User: A phenylalanine on a loop of the target, UPF0146 protein Mlab_0437 from Methanomicrobiales, sits among the helices of an 89-residue minibinder.

Target: MCKAINVPYSMRNGIETAVGRYIAANYRSAVEVGFGGKTTAAEIVQNAGIPVLCTDVHAYAEGPVPSVVDDCVEPTISLYQAAGVIYAIRPGTEIVPALIELATRINADLIVYHLGFELYENGGERIVTDGVMLHRYVKAHQE

Starting binder: QKLSKEERKEYLAAFKAAVLELLEVYKQPPSKETDEKIDELYNSIMVLDKYLSPENKGVQEVFKALKKFVKTQDPKDEKKVIRLVKEVQ

Folding the sequences together gives this model.
């Protein structure tokens, strides 16, 4: 019989769209770290009715999703405390340890989309969604 | 999940095609369009590698060589990738 229409290696939409849909489908509150002024993924999360905040070390013009200047290496914890997930799209691999520390401290998942083939350590848990490879480096545990 | 024999053939063909396409895109002048294509090809190659590599040493060797070429951009490393792609079954 015919193969599945959505083969796991075939990307149907853009990377940011797949990330946003995955976050919206799996979490009830989110923070995007290092958004770089791009809100494509966060808008999808927000449009699904899920609270989302974007943070970055740089300030950007106001957009459709709330944003705050913050450095995830020295984070203002209250910004992240209610998040079920911290996610980052194409972060520098040098900041992944800080993201892990932050997510662990607040007991949130950490989901990363990497640019390129270089991962942090073993790449964590690999999740394929909508043809996009995501990496879960922290899995929140039930309390 | 374990691939069927037919799925393995399809995925391997897609992997080989994606690797060769990535090599061709690297020959084009940098642009927003080529950067986006490279990003997508990286992703597709990693997804295919995830499913193929556990049972295919040839795929493992292609991916290893490809990672080196991406870092070095050396024609010698490109040639090795092409050779390994032709050999993998």
């Amino acid at each position: 019989m015919c193969k599945a229409i959505n083969v796991p290696y075939s990307m149907r939409n853009g990377i940011e769209t797949a990330v946003g849909r995955y976050i919206a489908a799996n979490y009830r509150s989110a923070v995007e770290v290092g958004f770089g002024g791009k809100t494509t993924a966060a808008e999808i999360v927000q449009n699904a009715g899920i609270p989302v905040l974007c943070t970055d070390v740089h300030a950007y013009a106001e957009g459709p999703v709330p944003s705050v200047v913050d450095d995830c290496v020295e984070p203002t914890i209250s910004l992240y405390q209610a998040a079920g997930v911290i996610y980052a799209i194409r972060p520098g691999t040098e900041i992944v340890p800080a993201l892990i520390e932050l997510a662990t401290r607040i007991n949130a998942d950490l989901i990363v989309y990497h640019l390129g083939f270089e991962l942090y350590e073993n790449g964590g848990e690999r999740i394929v969604t909508d043809g996009v490879m995501l990496h879960r480096y922290v899995k929140a545990h039930q309390e | 999940q374990k691939l069927s024999k037919e799925e393995r053939k399809e995925y391997l063909a897609a992997f080989k095609a994606a690797v060769l396409e990535l090599l061709e895109v690297y020959k084009q002048p940098p642009s927003k369009e080529t950067d986006e294509k490279i990003d997508e090809l990286y992703n597709s190659i990693m997804v295919l590698d995830k499913y193929l590599s556990p049972e295919n040493k040839g795929v493992q060797e292609v991916f290893k060589a490809l990672k080196k070429f991406v870092k070095t951009q050396d024609p010698k490393d490109e040639k090795k990738v092409i050779r390994l792609v032709k050999e993998v079954q």

How do they meet?

Advisor: That residue is the target's F117, surrounded by side chains from all three binder helices. Binder helix 2 also runs past the target's R90, Y113 and M133, while helices 1 and 2 flank its Y9. All structures and outcomes here are computed predictions, untested by experiment.

User: The starting binder is the current lead. True or false: a design with D39T and Y51F would outperform it.

Advisor: False, it is predicted to bind far worse. In the lead's helix 2, D39 forms a salt bridge with target R90 and a hydrogen bond with Y113, while Y51 rests against target P8 and V128. The variant cannot be placed reliably, so its contacts are unknown, and this pair alone cannot assign blame. Neither replacement is kept.

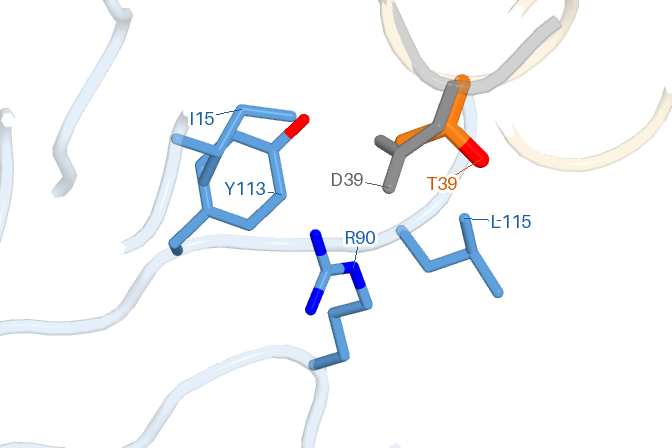
D39T is laid onto the earlier design's pose, with the old side chain gray, the new one orange and target I15, R90, Y113 and L115 blue. The close-ups each come from a single predicted structure, whose polar contacts are dashed; the text follows the consensus of the predictions, so the two can differ.

User: Assess whether Y42F with K50Y damages binding.

Advisor: It doesn't; predicted binding improves, and this design becomes the current lead. Both helix 2 positions keep their target partners: G116 and F117 for position 42, and R126, V128 and M133 for position 50. Shedding a hydroxyl may suit the nonpolar F117, and tyrosine may offer broader packing without a positive charge beside R126, but the contributions aren't separated.

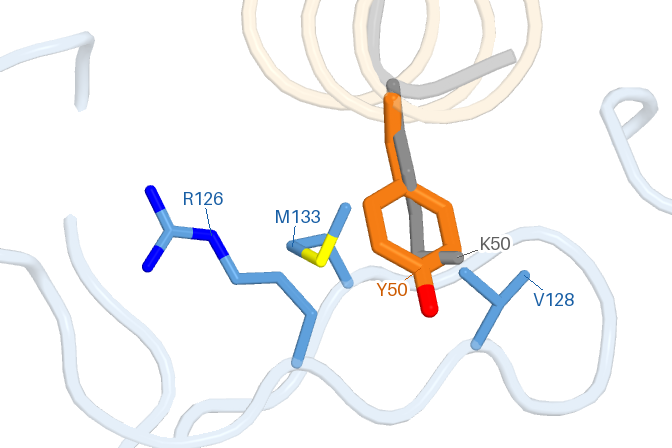
K50Y is shown with target R126, V128 and M133.

User: How would S4T change the interaction?

Advisor: It likely wouldn't change predicted binding. Neither serine nor threonine at this binder loop position holds a lasting contact with the target, and S4 stays.

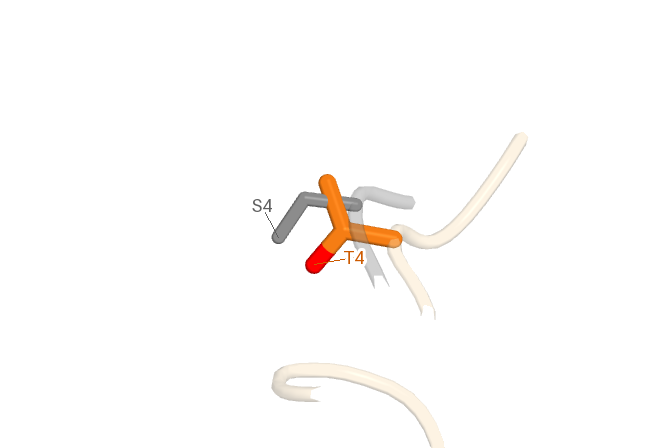
S4T is shown with no target residue near enough to draw.

User: Does a design with E10M and V47Y bind more tightly than the current lead?

Advisor: No, far less tightly in the prediction, so both are dropped. In helix 1, E10 hydrogen-bonds to target Y9, whereas methionine makes no persistent contact. In helix 2, Y47 keeps valine's contacts with target Y9 and V128 but loses M133. Binder N43 also loses target M11, and binder Y51 loses P8. The large ring may crowd a spot suited to valine, though it isn't tried alone.

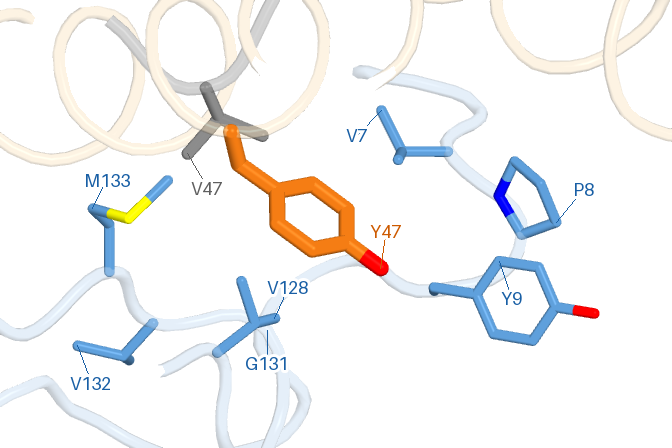
V47Y is shown with target residues including Y9, V128 and M133.

User: Statement: Y51F alone would impair recognition. True?

Advisor: Not true; predicted recognition stays steady, and the lead keeps Y51. Phenylalanine covers target P8 and V128 as tyrosine does, so the hydroxyl seems dispensable. That points to D39T as the likelier cause of their joint loss earlier.

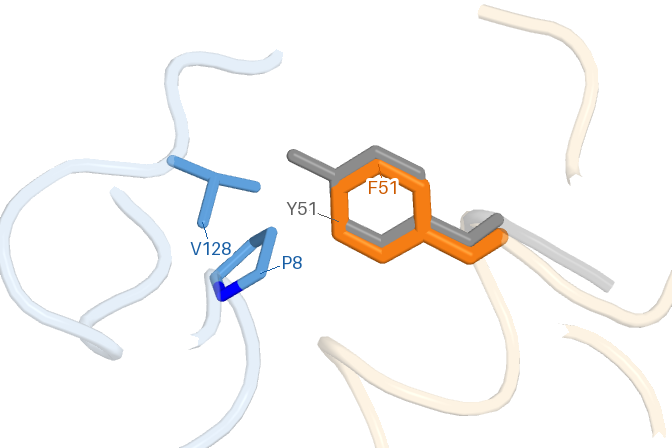
Y51F is shown beside target P8 and V128.

User: Can F63L be regarded as beneficial for engaging the target?

Advisor: No, it is predicted to be inconsequential and isn't adopted. Leucine still reaches target F117 from helix 3, suggesting that a ring is optional here. Binder D39 loses its contact with target L115 at no evident cost.

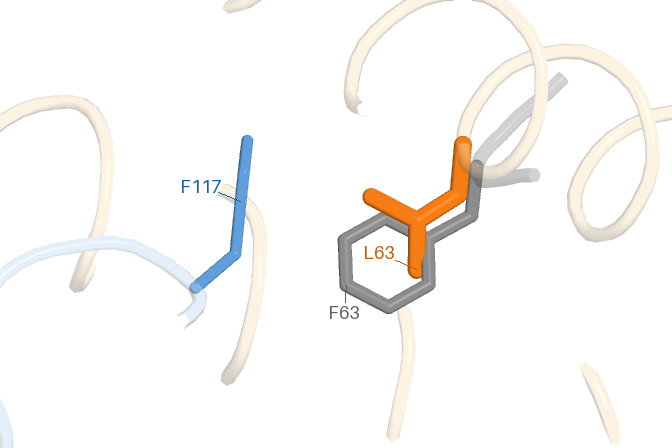
F63L is shown beside target F117.

User: True or false: A14G with V70L would outperform the current lead.

Advisor: False, the two are expected to tie, so the lead stands. In helix 1, A14 lies against target Y9, while glycine only grazes P8, and binder E10 and V47 lose Y9 too. In helix 3, leucine preserves valine's contact with target F117. Either those Y9 contacts matter little or the leucine offsets their loss.

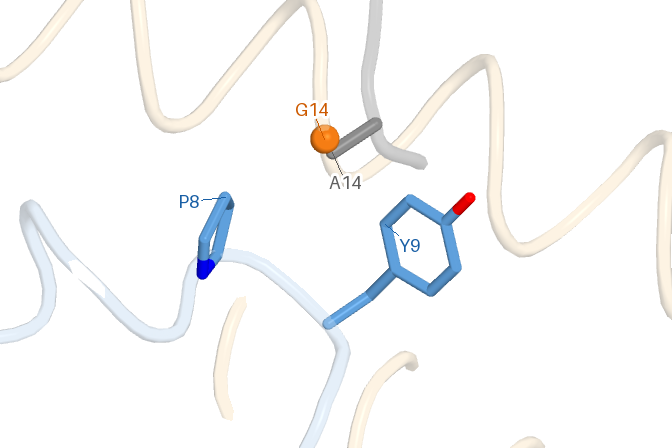
A14G is shown with target P8 and Y9.

User: Assess whether N43A damages binding.

Advisor: It does; predicted binding suffers greatly, and N43 stays. From helix 2, asparagine nestles against target M11, Y113 and V132 and hydrogen-bonds to the backbone of G131 and M133. Alanine retains only M11, and binder E10 and Y11 lose target Y9, although binder V47 gains V132. An amide can both donate and accept hydrogen bonds, which probably fixes the helix against the target's backbone in a way a methyl group cannot.

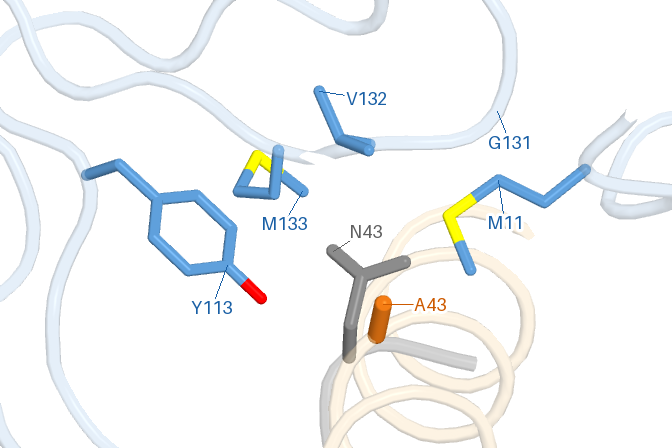
N43A is shown with target M11, Y113, G131, V132 and M133.

User: How would E10I with D39G change the interaction?

Advisor: They are predicted to weaken it sharply, and neither is kept. Isoleucine trades the hydrogen bond to target Y9 for a faint brush with I5. Glycine gives up the bridge to target R90, the bond to Y113 and the contact with L115, merely skimming Y113. It may also loosen helix 2, though the loss can't be pinned on either replacement.

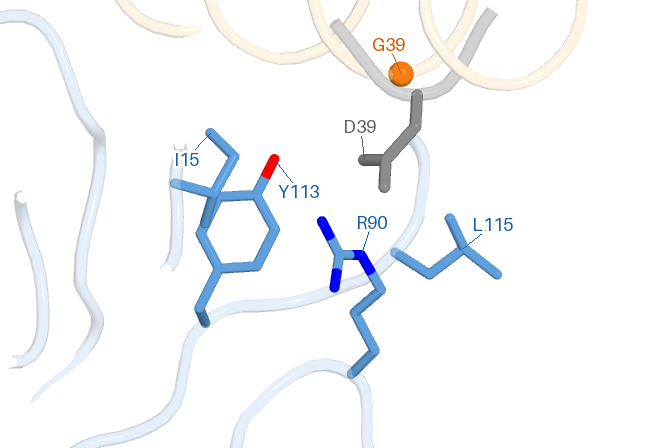
D39G is shown with target I15, R90, Y113 and L115.

User: Does a design with E40R and F42D bind more tightly than the current lead?

Advisor: No, it is modelled as binding far less tightly and is set aside. In helix 2, E40 leans on target M11, which arginine hardly reaches. Aspartate at 42 touches target L115 and hydrogen-bonds to the G116 backbone, but abandons F117. Binder D39 also loses its bond to target Y113, and new contacts from binder S44 and M46 don't rescue the design. A charge in place of a ring beside F117 is a plausible cause, but it isn't isolated.

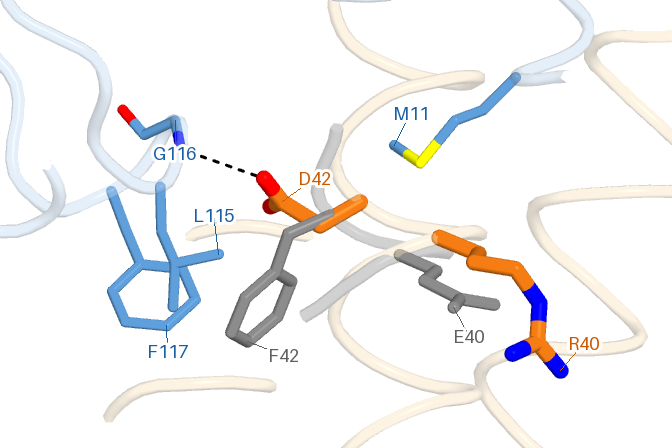
F42D and E40R are shown with target M11, L115, G116 and F117.

User: Statement: E40D would impair recognition. True?

Advisor: Not true; recognition is expected to hold steady. The shorter side chain keeps the negative charge and still meets target M11, which may be all this position needs. The lead retains E40.

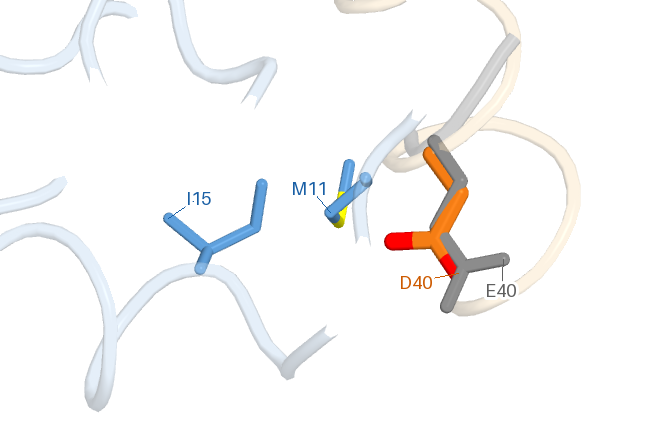
E40D is shown with target M11 and I15.

User: Can I38K be regarded as beneficial?

Advisor: Yes, it is predicted to benefit binding, and it joins Y42F and K50Y in the current lead. Neither isoleucine nor lysine at this helix 2 position consistently touches the target, so the contacts don't explain the gain.

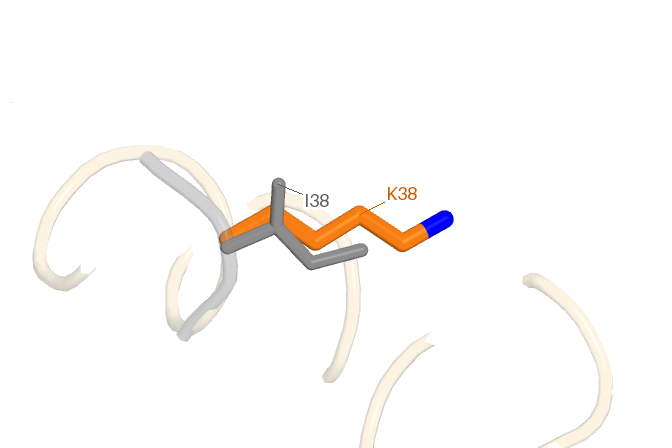
I38K is shown with no target residue close enough to draw.

User: True or false: D39S would outperform the current lead.

Advisor: False, it is predicted to underperform by a wide margin, so D39 stays. Aspartate pairs with target R90, hydrogen-bonds to Y113 and touches L115, whereas serine only brushes M11, R90 and Y113. Binder E40 loses target M11, while binder S44 and V47 gain contacts at target Y9 and P8. This lone replacement suggests that a small neutral hydroxyl cannot supply the carboxylate's charge and reach.

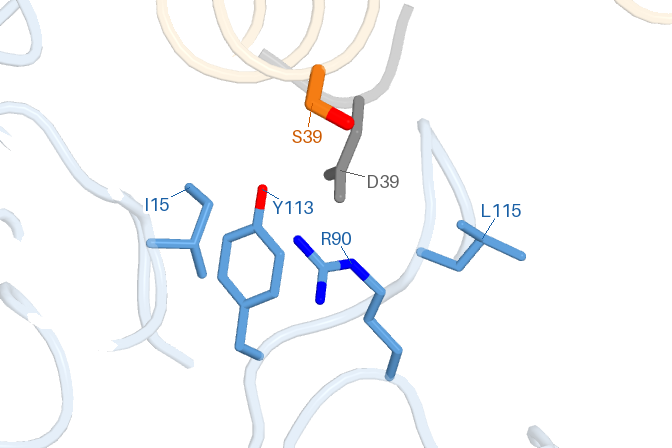
D39S is shown with target I15, R90, Y113 and L115.

User: Assess whether E10N damages binding.

Advisor: It doesn't; computed binding is stable, and the lead is unchanged. Asparagine loses glutamate's hydrogen bond to target Y9 and scarcely meets the ring. That bond therefore looks expendable, which shifts suspicion in the earlier pairs toward V47Y and D39G.

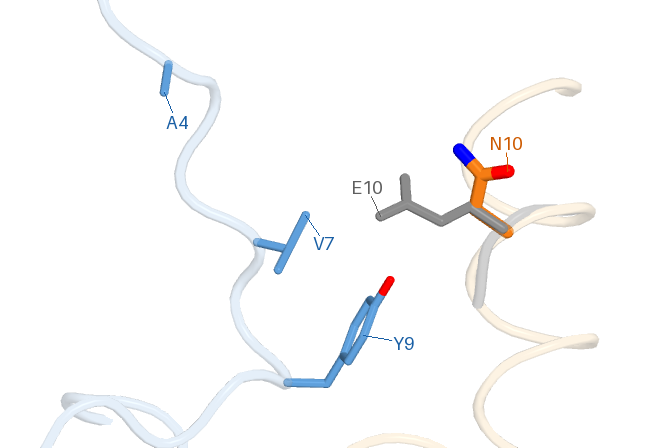
E10N is shown with target A4, V7 and Y9.

User: How would E40D change the interaction now that the binder carries K38?

Advisor: It likely wouldn't, according to the prediction. Either acid again rests against target M11, so the nearby lysine seems to create no preference between them. E40 stays.

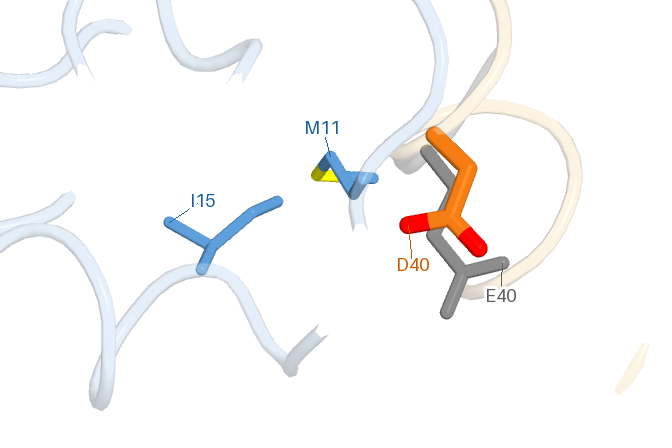
E40D is shown near target M11 and I15.

User: Does the Y50R design bind more tightly than the current lead?

Advisor: No, it is predicted to bind less tightly, and Y50 is retained. Tyrosine spans target R126, V128 and M133, while arginine keeps only M133. Repulsion from R126 or loss of the ring's flat surface could explain this. The original lysine reaches the same partners as tyrosine, but it too is positive and belongs to a less favored design.

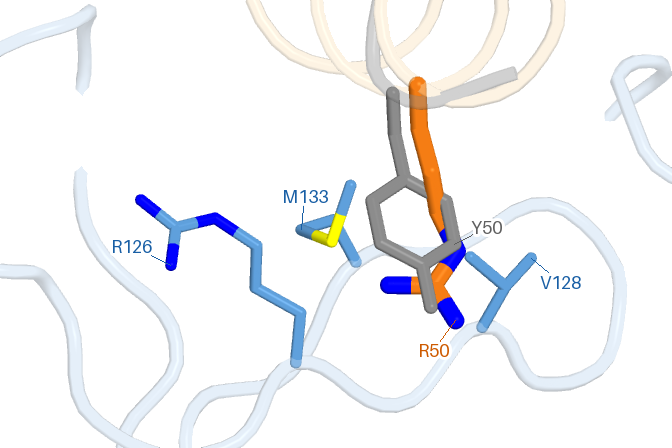
Y50R is shown with target R126, V128 and M133.

User: Statement: L22E with D39N would impair recognition. True?

Advisor: True, predicted recognition is severely impaired, and neither is kept. In helix 1, L22 touches target F117, while glutamate has no stable partner. Asparagine at 39 keeps target L115 but loses R90 and Y113. Binder E40 and N43 also lose packing, although binder S44 gains a bond to the target's Y9 backbone. Removing the charge facing R90 and adding one near F117 could both contribute.

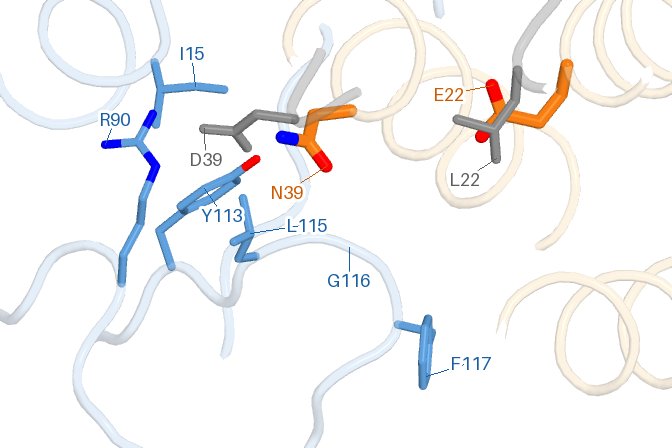
D39N and L22E are shown with target residues including R90, Y113, L115 and F117.

User: Which design comes out best overall?

Advisor: The one carrying I38K, Y42F and K50Y. It is predicted to bind far better than the start, with a confidently modelled interface.

Its sequence: QKLSKEERKEYLAAFKAAVLELLEVYKQPPSKETDEKKDELFNSIMVLDYYLSPENKGVQEVFKALKKFVKTQDPKDEKKVIRLVKEVQ

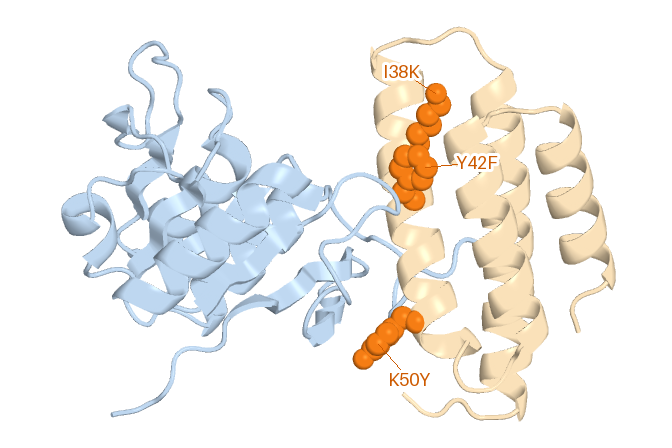
The whole final complex is shown with the target pale blue, the binder pale orange and the side chains that differ from the start as orange spheres.

User: What does this target want from a binder?

Advisor: The predictions favor polar anchors on binder helix 2: aspartate at 39 for target R90 and Y113, and asparagine at 43 for the backbone of target G131 and M133. Every design replacing either fares far worse.

Around target F117, they favor a largely nonpolar pocket, formed by binder L22, F42, I45, M46, F63, L66, K67 and V70, with leucine tolerated at 63. Tyrosine is favored at binder position 50, across target R126, V128 and M133, and lysine at 38 helps for reasons unexplained. There is latitude for asparagine at 10, aspartate at 40 and phenylalanine at 51.

The predictions argue against removing either anchor or placing arginine at 50. Less certainly, since the evidence comes from paired replacements, they also discourage acids at 22 or 42 and a bulky ring at 47.